Reshaping a minibinder against ribosomal protein uL10

The starting design was a helical minibinder of 83 residues, modelled with its third helix lying against the large ribosomal subunit protein uL10 from Thermus thermophilus.

Target sequence: MPNKRNVELLATLKENLERAQGSFFLVNYQGLPAKETHALRQALKQNGARLFVAKNTLIRLALKELGLPELDGLQGPSAVVFYEDPVAAAKTLVQFAKSNPKGIPQVKSGLLQGQILTAKDVEALAELPTMDELRAELVGVLQAPMAELVGVLGGVARELVGILEAYAEKKAA

Starting binder: MSKEEQKEAIKNKVKRVIDRAAKKFPDDAKALKEDLEKFKSDVDKQDNPAIANVMAPLFLDKQELELAKKGKDKEFLKIIAES

Here is the predicted structure of the unmutated complex.
Amino acid sequence: MPNKRNVELLATLKENLERAQGSFFLVNYQGLPAKETHALRQALKQNGARLFVAKNTLIRLALKELGLPELDGLQGPSAVVFYEDPVAAAKTLVQFAKSNPKGIPQVKSGLLQGQILTAKDVEALAELPTMDELRAELVGVLQAPMAELVGVLGGVARELVGILEAYAEKKAA
Amino acid sequence: MSKEEQKEAIKNKVKRVIDRAAKKFPDDAKALKEDLEKFKSDVDKQDNPAIANVMAPLFLDKQELELAKKGKDKEFLKIIAES
């Protein structure tokens, strides 16, 4: 018999998954003490991401009801990491795991732009430079105000490549 | 599209931008083309084209930053917009 808490969690999880548009990681956090779990939530929040803990059966049900692909790695205590910047979130998870002797949390899988990610794929994301890291190098070379440089270097290249990708996909269809 | 076709399309879009930039900035052409070849090699190492889709704008952002050191970033952004 479903209880009120599980019904509310399922509804919340489905809403978050719908808003995420295929942008999340699945992690195993077994053995992470409450203090470190709080630290992880704070680190993720600082990087535009958030942790959603739910039972594996609830996560599977939410994915199925939304027609999302079945993902590997739902064994043991799991959580969903919703991200805005895949590189920043991946770095946060990988670096946090390296900071403790048990290597927790373990990234198991995820989705990016409709593609299923493996743990190897998330590690590849973690190796990429963030935009903040690129901007820090520029500030060290130039004396221009950071706000002006951020405006010039912001998003145009990313948007253009994404637009060209979408256009090419439409023509191929 | 196959995964390999998706990666090739990504490489070709970036190549078009870099080729135009190399023509516009002859003094930077060698460095731009060398960076392009490393980018293409790094894309080829990825099994999942979604990773290449993330790599491409980051690569172009890095080229913009490098060209900004020489006052060429605004013209580079125009090249991207026209491509």

In the loop before that helix, binder Asp47 formed a salt bridge with target Lys120, while binder Asn48 hydrogen-bonded to the target's Asp121 and Ile116 backbone. Along the helix, the binder's Ala50, Ile51, Val54, Met55, Leu58 and Leu65 covered a largely hydrophobic stretch of the target, including Leu112, Leu125, Leu128, Leu134 and Leu138.

All structures and outcomes here came from comparing computed models, with nothing measured. Each trial altered the best binder so far, called the parent sequence.

The first trial put glutamate in place of Asp61, a third-helix residue that rested against target Met131. The modelled interaction got stronger, and the substitution was kept. In a shifted pose, Glu61 still met Met131 and added a salt bridge to target Arg135, while binder Leu58 reached target Leu134. The extra methylene probably gave the carboxylate the reach it needed.

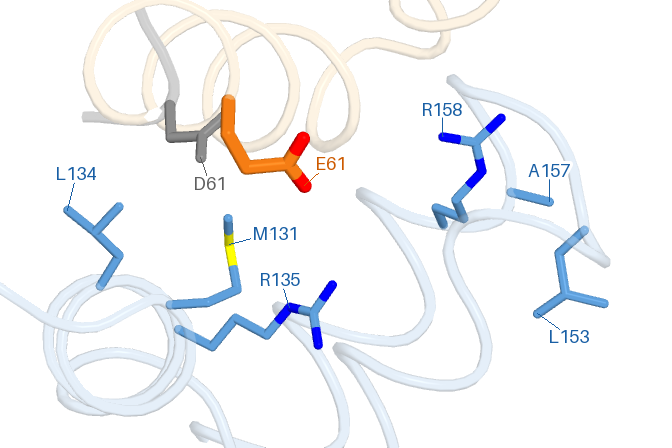
Glutamate (orange) in place of binder Asp61 (gray), with target residues including Met131, Leu134 and Arg135 in blue. Dashes in these pictures mark polar contacts in a single prediction; the discussion ignores those that don't recur across predictions.

Next came threonine in place of Asp73, which sat in the fourth helix without a consistent target contact. The predicted effect was neutral, so the parent sequence stood. Thr73 touched target Leu149 and other contacts appeared, but binder Leu58 lost target Leu134, so gains and losses may have cancelled.

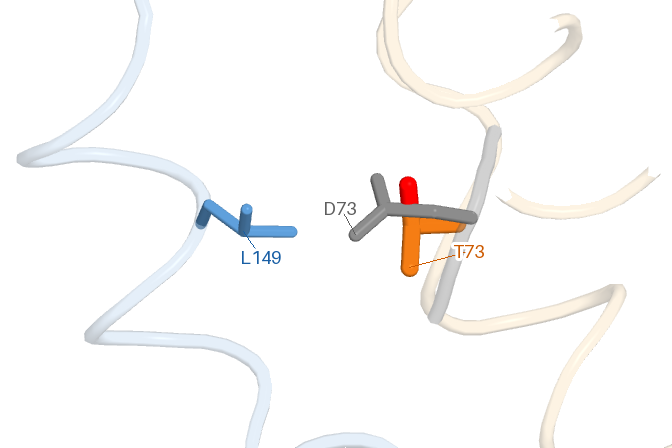
Threonine in place of binder Asp73 near target Leu149, with the parent overlaid on the new pose.

Asparagine in place of Ser83 changed the binder's C-terminal residue, which had no regular partner on the target. The prediction came out level, and serine stayed. Although the pose moved, asparagine found no partner either, which likely explains the indifference.

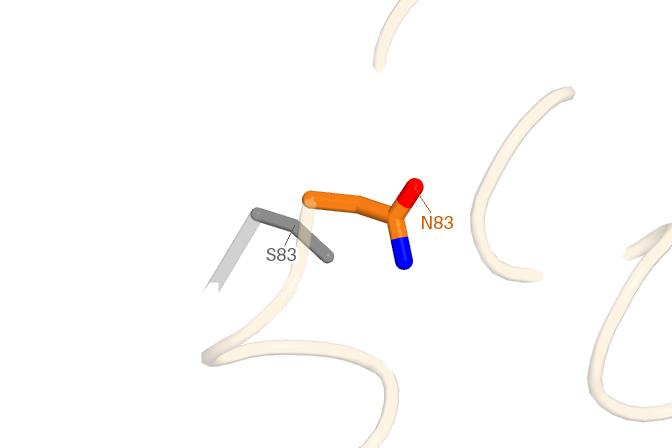
Asparagine in place of binder Ser83, with no target residue near enough to draw.

One trial combined valine in place of Ile51, glutamine in place of Pro57, lysine in place of Glu66 and valine in place of Ile80. Ile51 had lain against target Asp121 and Leu125, Glu66 had grazed target Leu138, and the other two had no lasting contacts. The combination came out ahead in the prediction and became the parent sequence.

The pose shifted, with Val51 and Lys66 keeping their predecessors' partners. Gln57 brushed target Ala157 and Leu160, and Val80 just reached target Glu159. Removing a proline may have eased the helix, and lysine may have suited target Glu137, which lay near Glu66 in the starting design. This trial alone could not divide the credit.

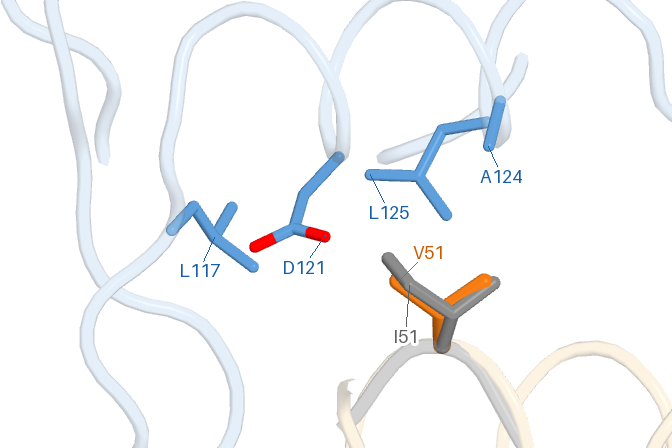
Valine in place of binder Ile51 near target Leu117, Asp121, Ala124 and Leu125, with the parent overlaid on the new pose.

Tryptophan was then tried in place of Glu61, which by now leaned on target Met131 without its earlier salt bridge. The predicted effect was negative, and glutamate was retained. Trp61 touched target Met131 and Leu164, but the binder shifted, bringing its Lys13 close to the like-charged target Lys171. Accommodating the bulky ring may have cost more than it gained.

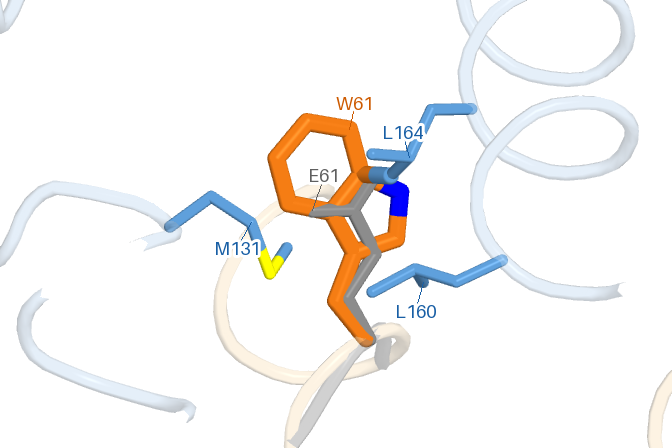
Tryptophan in place of binder Glu61 near target Met131, Leu160 and Leu164, with the parent overlaid on the new pose.

Another trial put isoleucine in place of Val51, aspartate in place of Glu61, phenylalanine in place of Glu64 and lysine in place of Ala68, all in the third helix. On the target, Val51 had contacted Asp121 and Leu125, Glu61 had met Met131, and Glu64 and, faintly, Ala68 had touched Val152. The modelled interaction got weaker, and the set was dropped.

Ile51 kept the same partners, Asp61 added target Ala157, Phe64 spread over target Val152, Leu153 and Val156, and Lys68 met target Leu149. These contacts did not explain the loss, though a penalty for shortening Glu61 would agree with the first trial.

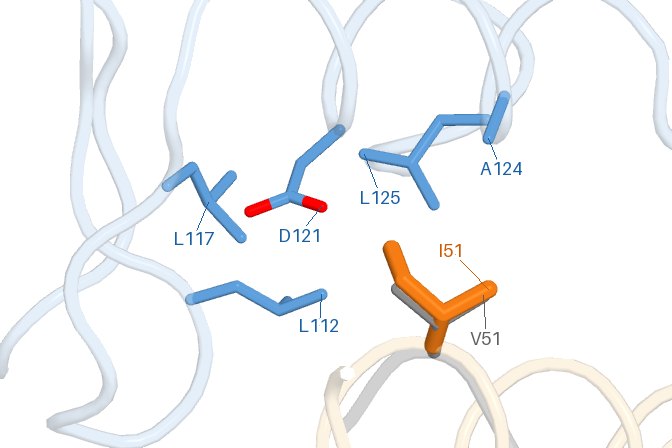
Isoleucine in place of binder Val51, among target Leu112, Leu117, Asp121, Ala124 and Leu125.

Serine in place of Pro49 came together with tryptophan in place of Lys66, valine in place of Lys69 and tyrosine in place of Ala81. The old residues had only skimmed target Gln115, Leu138, Val141 and Glu159, respectively. This variant was expected to be a far weaker binder and was discarded. It could not be placed reliably on the target. Large rings at the rim or loss of the proline near the helix start might have been responsible.

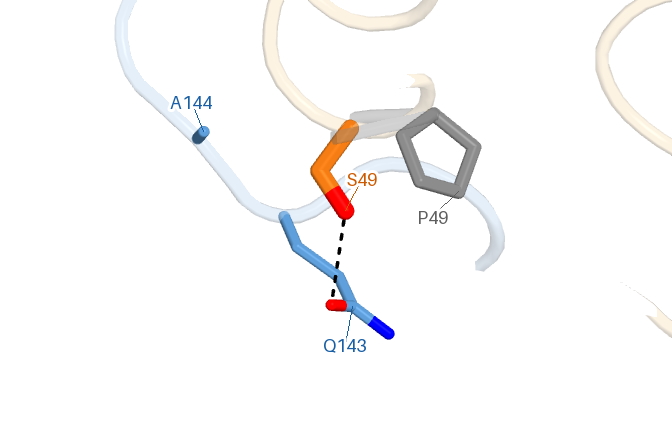
Serine in place of binder Pro49 near target Gln143 and Ala144, with the parent overlaid on the new pose.

The next trial put isoleucine in place of Gln46, leucine in place of Asn53, valine in place of Gln57 and aspartate in place of Glu61. Asn53 had hydrogen-bonded to target Gln113 and touched target Leu164, and Glu61 had rested on target Met131. Gln46 had grazed target Ala124, as Gln57 had target Ala157 and Leu160. The set came out far behind in the prediction and was not kept. No dependable pose emerged. Leucine's side chain cannot make asparagine's hydrogen bond, which is one possible cause among several.

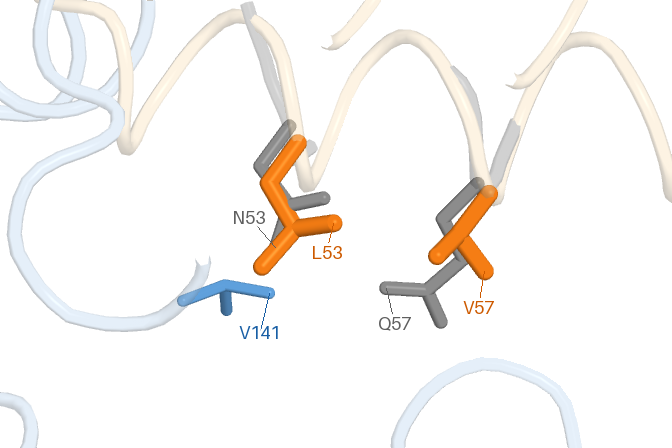
Leucine and valine in place of binder Asn53 and Gln57, with target Val141 and the parent overlaid on the new pose.

Isoleucine in place of Val80, which lightly touched target Glu159, restored the original fourth-helix residue. The modelled interaction was essentially unchanged, and valine stayed. Ile80 sat more fully against Glu159 to no evident benefit, suggesting that this position had mattered little in the earlier combination.

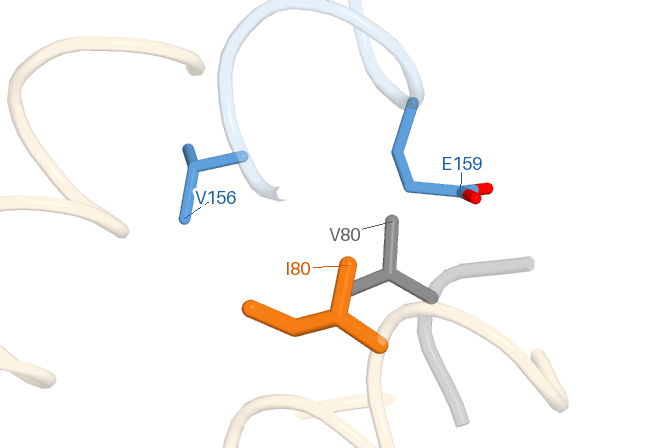
Isoleucine in place of binder Val80, beside target Val156 and Glu159.

Tyrosine in place of Glu64 altered a side chain lying against target Val152. It was expected neither to help nor to hurt, and was not adopted. The ring settled on target Ala144 and Leu149 instead, apparently an even trade.

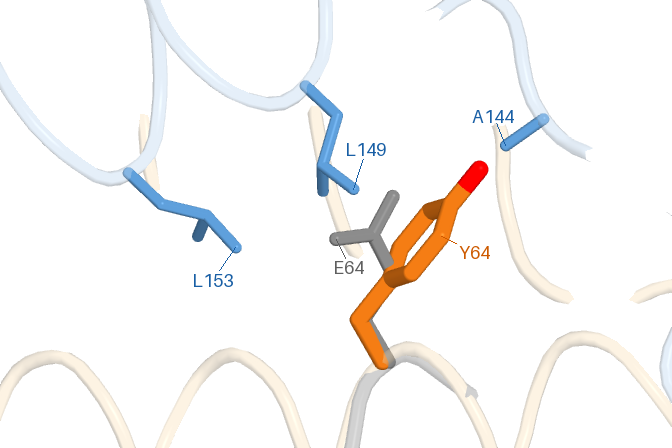
Tyrosine in place of binder Glu64 near target Ala144, Leu149 and Leu153, with the parent overlaid on the new pose.

In the binder's loop, threonine was tried in place of Asn48, which hydrogen-bonded to the target's Asp121 and Ile116 backbone. The predicted effect was slightly positive, and the substitution joined the parent sequence. Thr48 kept only the bond to Asp121, but binder Ala50 gained contact with target Gln113 and a backbone hydrogen bond to target Gln115, while binder Val54 reached target Leu112. Threonine often caps the start of a helix, and may have seated this one a little better.

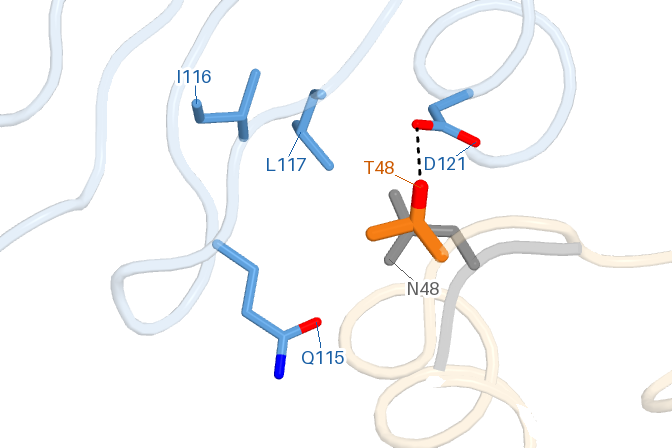
Threonine in place of binder Asn48, with target Gln115, Ile116, Leu117 and Asp121.

Proline in place of Gln57, then in faint contact with target Gln113, was another return to a starting residue. The modelled interaction got weaker, so glutamine remained. Pro57 met target Val161 and Leu164 in a shifted pose, while binder Ala50 lost target Gln113 and binder Val54 lost target Leu112. Proline lacks the backbone hydrogen a regular helix uses, so its removal had plausibly contributed to the earlier gain.

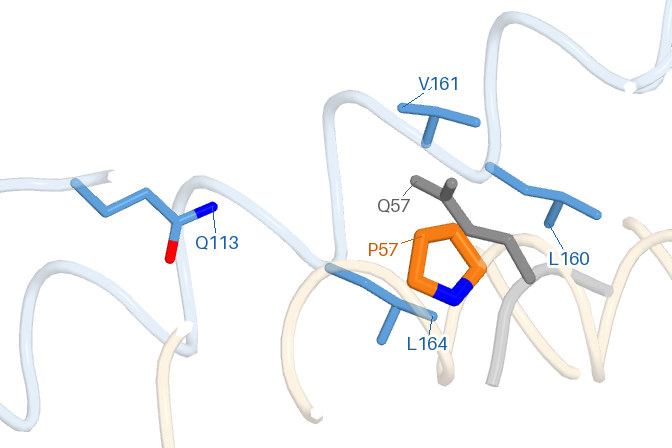
Proline in place of binder Gln57, with target Gln113, Leu160, Val161 and Leu164.

Valine in place of Leu77 changed a fourth-helix residue with no persistent target contact. The prediction was about even, leaving the parent sequence as it was. The binder moved so that Val77 lay on target Val156, Ala157 and Leu160, but its Val54 left target Leu112, perhaps offsetting that gain.

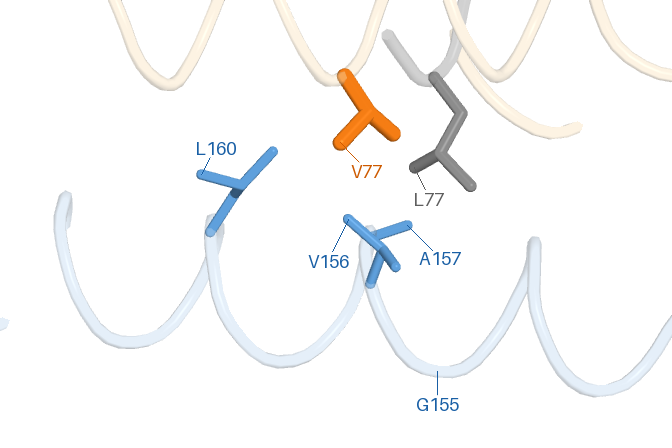
Valine in place of binder Leu77, near target Gly155, Val156, Ala157 and Leu160.

Arginine was tried in place of Ala50, which nestled against target Leu112, Gln113 and Gln115 and hydrogen-bonded to Gln115 through its backbone. The substitution was expected to hurt badly and was rejected. The model gave no trustworthy pose, probably because arginine could not fit a space suited to a methyl group.

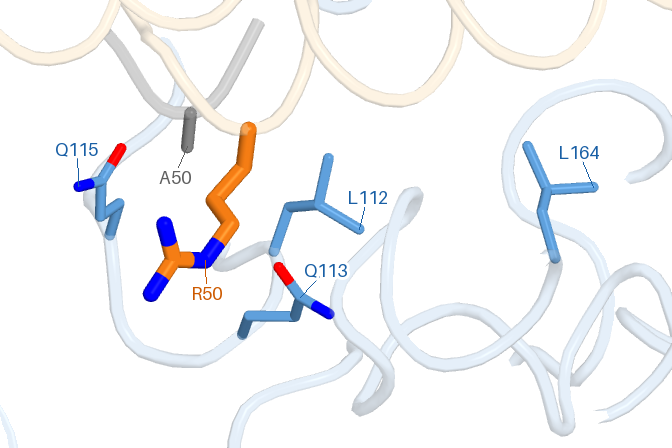
Arginine in place of binder Ala50, with target Leu112, Gln113, Gln115 and Leu164.

Lysine in place of Ala50 was combined with lysine in place of Gln6, isoleucine in place of Gln57 and aspartate in place of Glu61. Ala50 had occupied the same niche, and Gln6, in the first helix, had hydrogen-bonded to target Gln115. Gln57 had brushed target Gln113, and Glu61 had touched target Met131. The variant fell far behind in the prediction and was set aside. Its placement was uncertain, and although crowding at position 50 was plausible, no single substitution could be blamed.

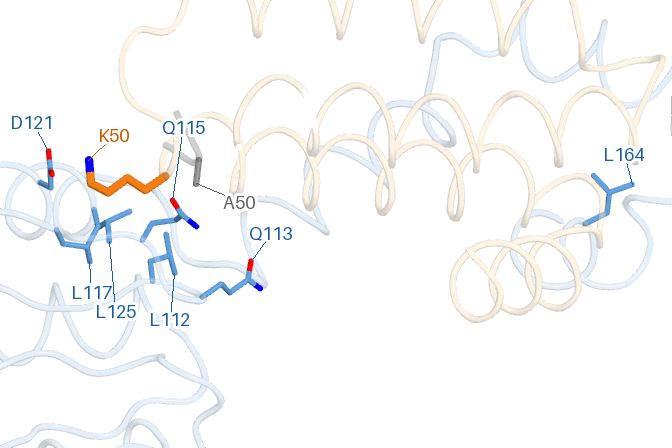
Lysine in place of binder Ala50, with target residues including Leu112, Gln113, Gln115 and Asp121.

Aspartate in place of Ala50 brought a shorter, negative side chain to the spot beside target Leu112, Gln113 and Gln115. The predicted effect was strongly negative, and alanine stayed. Again there was no reliable pose. Since both charges fared poorly, the likely problem was added size or the burial of any charge.

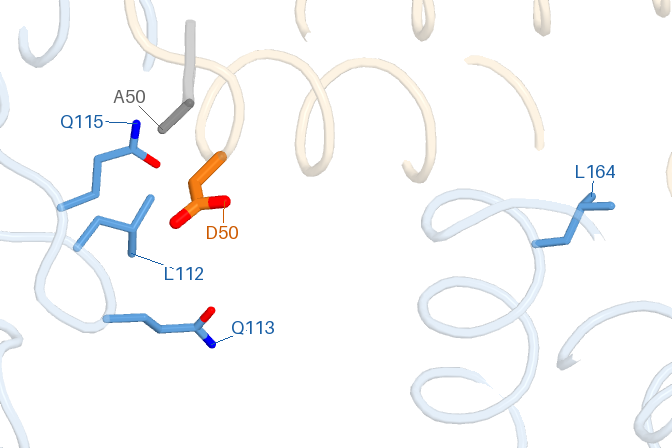
Aspartate in place of binder Ala50, with target Leu112, Gln113, Gln115 and Leu164.

The best design overall was the one completed by threonine in place of Asn48. It carried Thr48, Val51, Gln57, Glu61, Lys66 and Val80, had a confidently modelled interface, and was expected to be a far stronger binder than the starting design.

Final binder: MSKEEQKEAIKNKVKRVIDRAAKKFPDDAKALKEDLEKFKSDVDKQDTPAVANVMAQLFLEKQELKLAKKGKDKEFLKIVAES

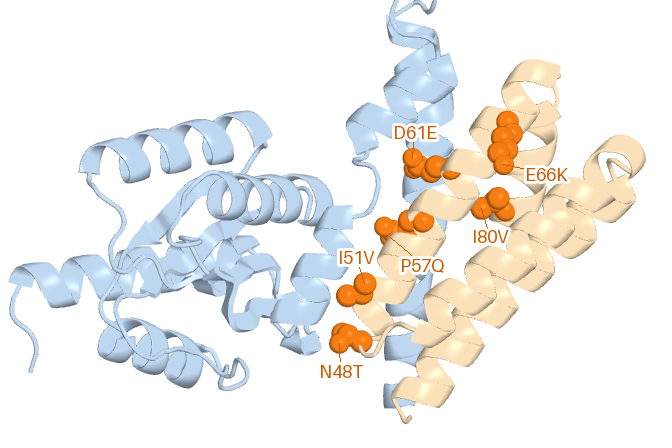
The final complex, with the target pale blue, the binder pale orange and side chains that differ from the start as orange spheres.

For this target, the predictions favored a helix laying hydrophobic side chains along the leucine-rich surface from target Leu112 to Leu138. Binder Val51, Val54, Met55, Leu58 and Leu65 filled that role, though only position 51 was varied. Polar contacts held one end, pairing binder Asp47, Thr48, Asn53 and Gln6 with target Lys120, Asp121, Gln113 and Gln115, respectively.

The clearest predicted preferences in the binder were a small, uncharged alanine at 50, glutamine over proline at 57, and glutamate over aspartate or tryptophan at 61, with a slight edge for threonine at 48. Single substitutions at 64, 73, 77, 80 and 83 made little difference, even when they added contacts. The predictions argued against proline in the middle of the binding helix, a bulky ring at 61 and, above all, a larger, charged side chain at 50.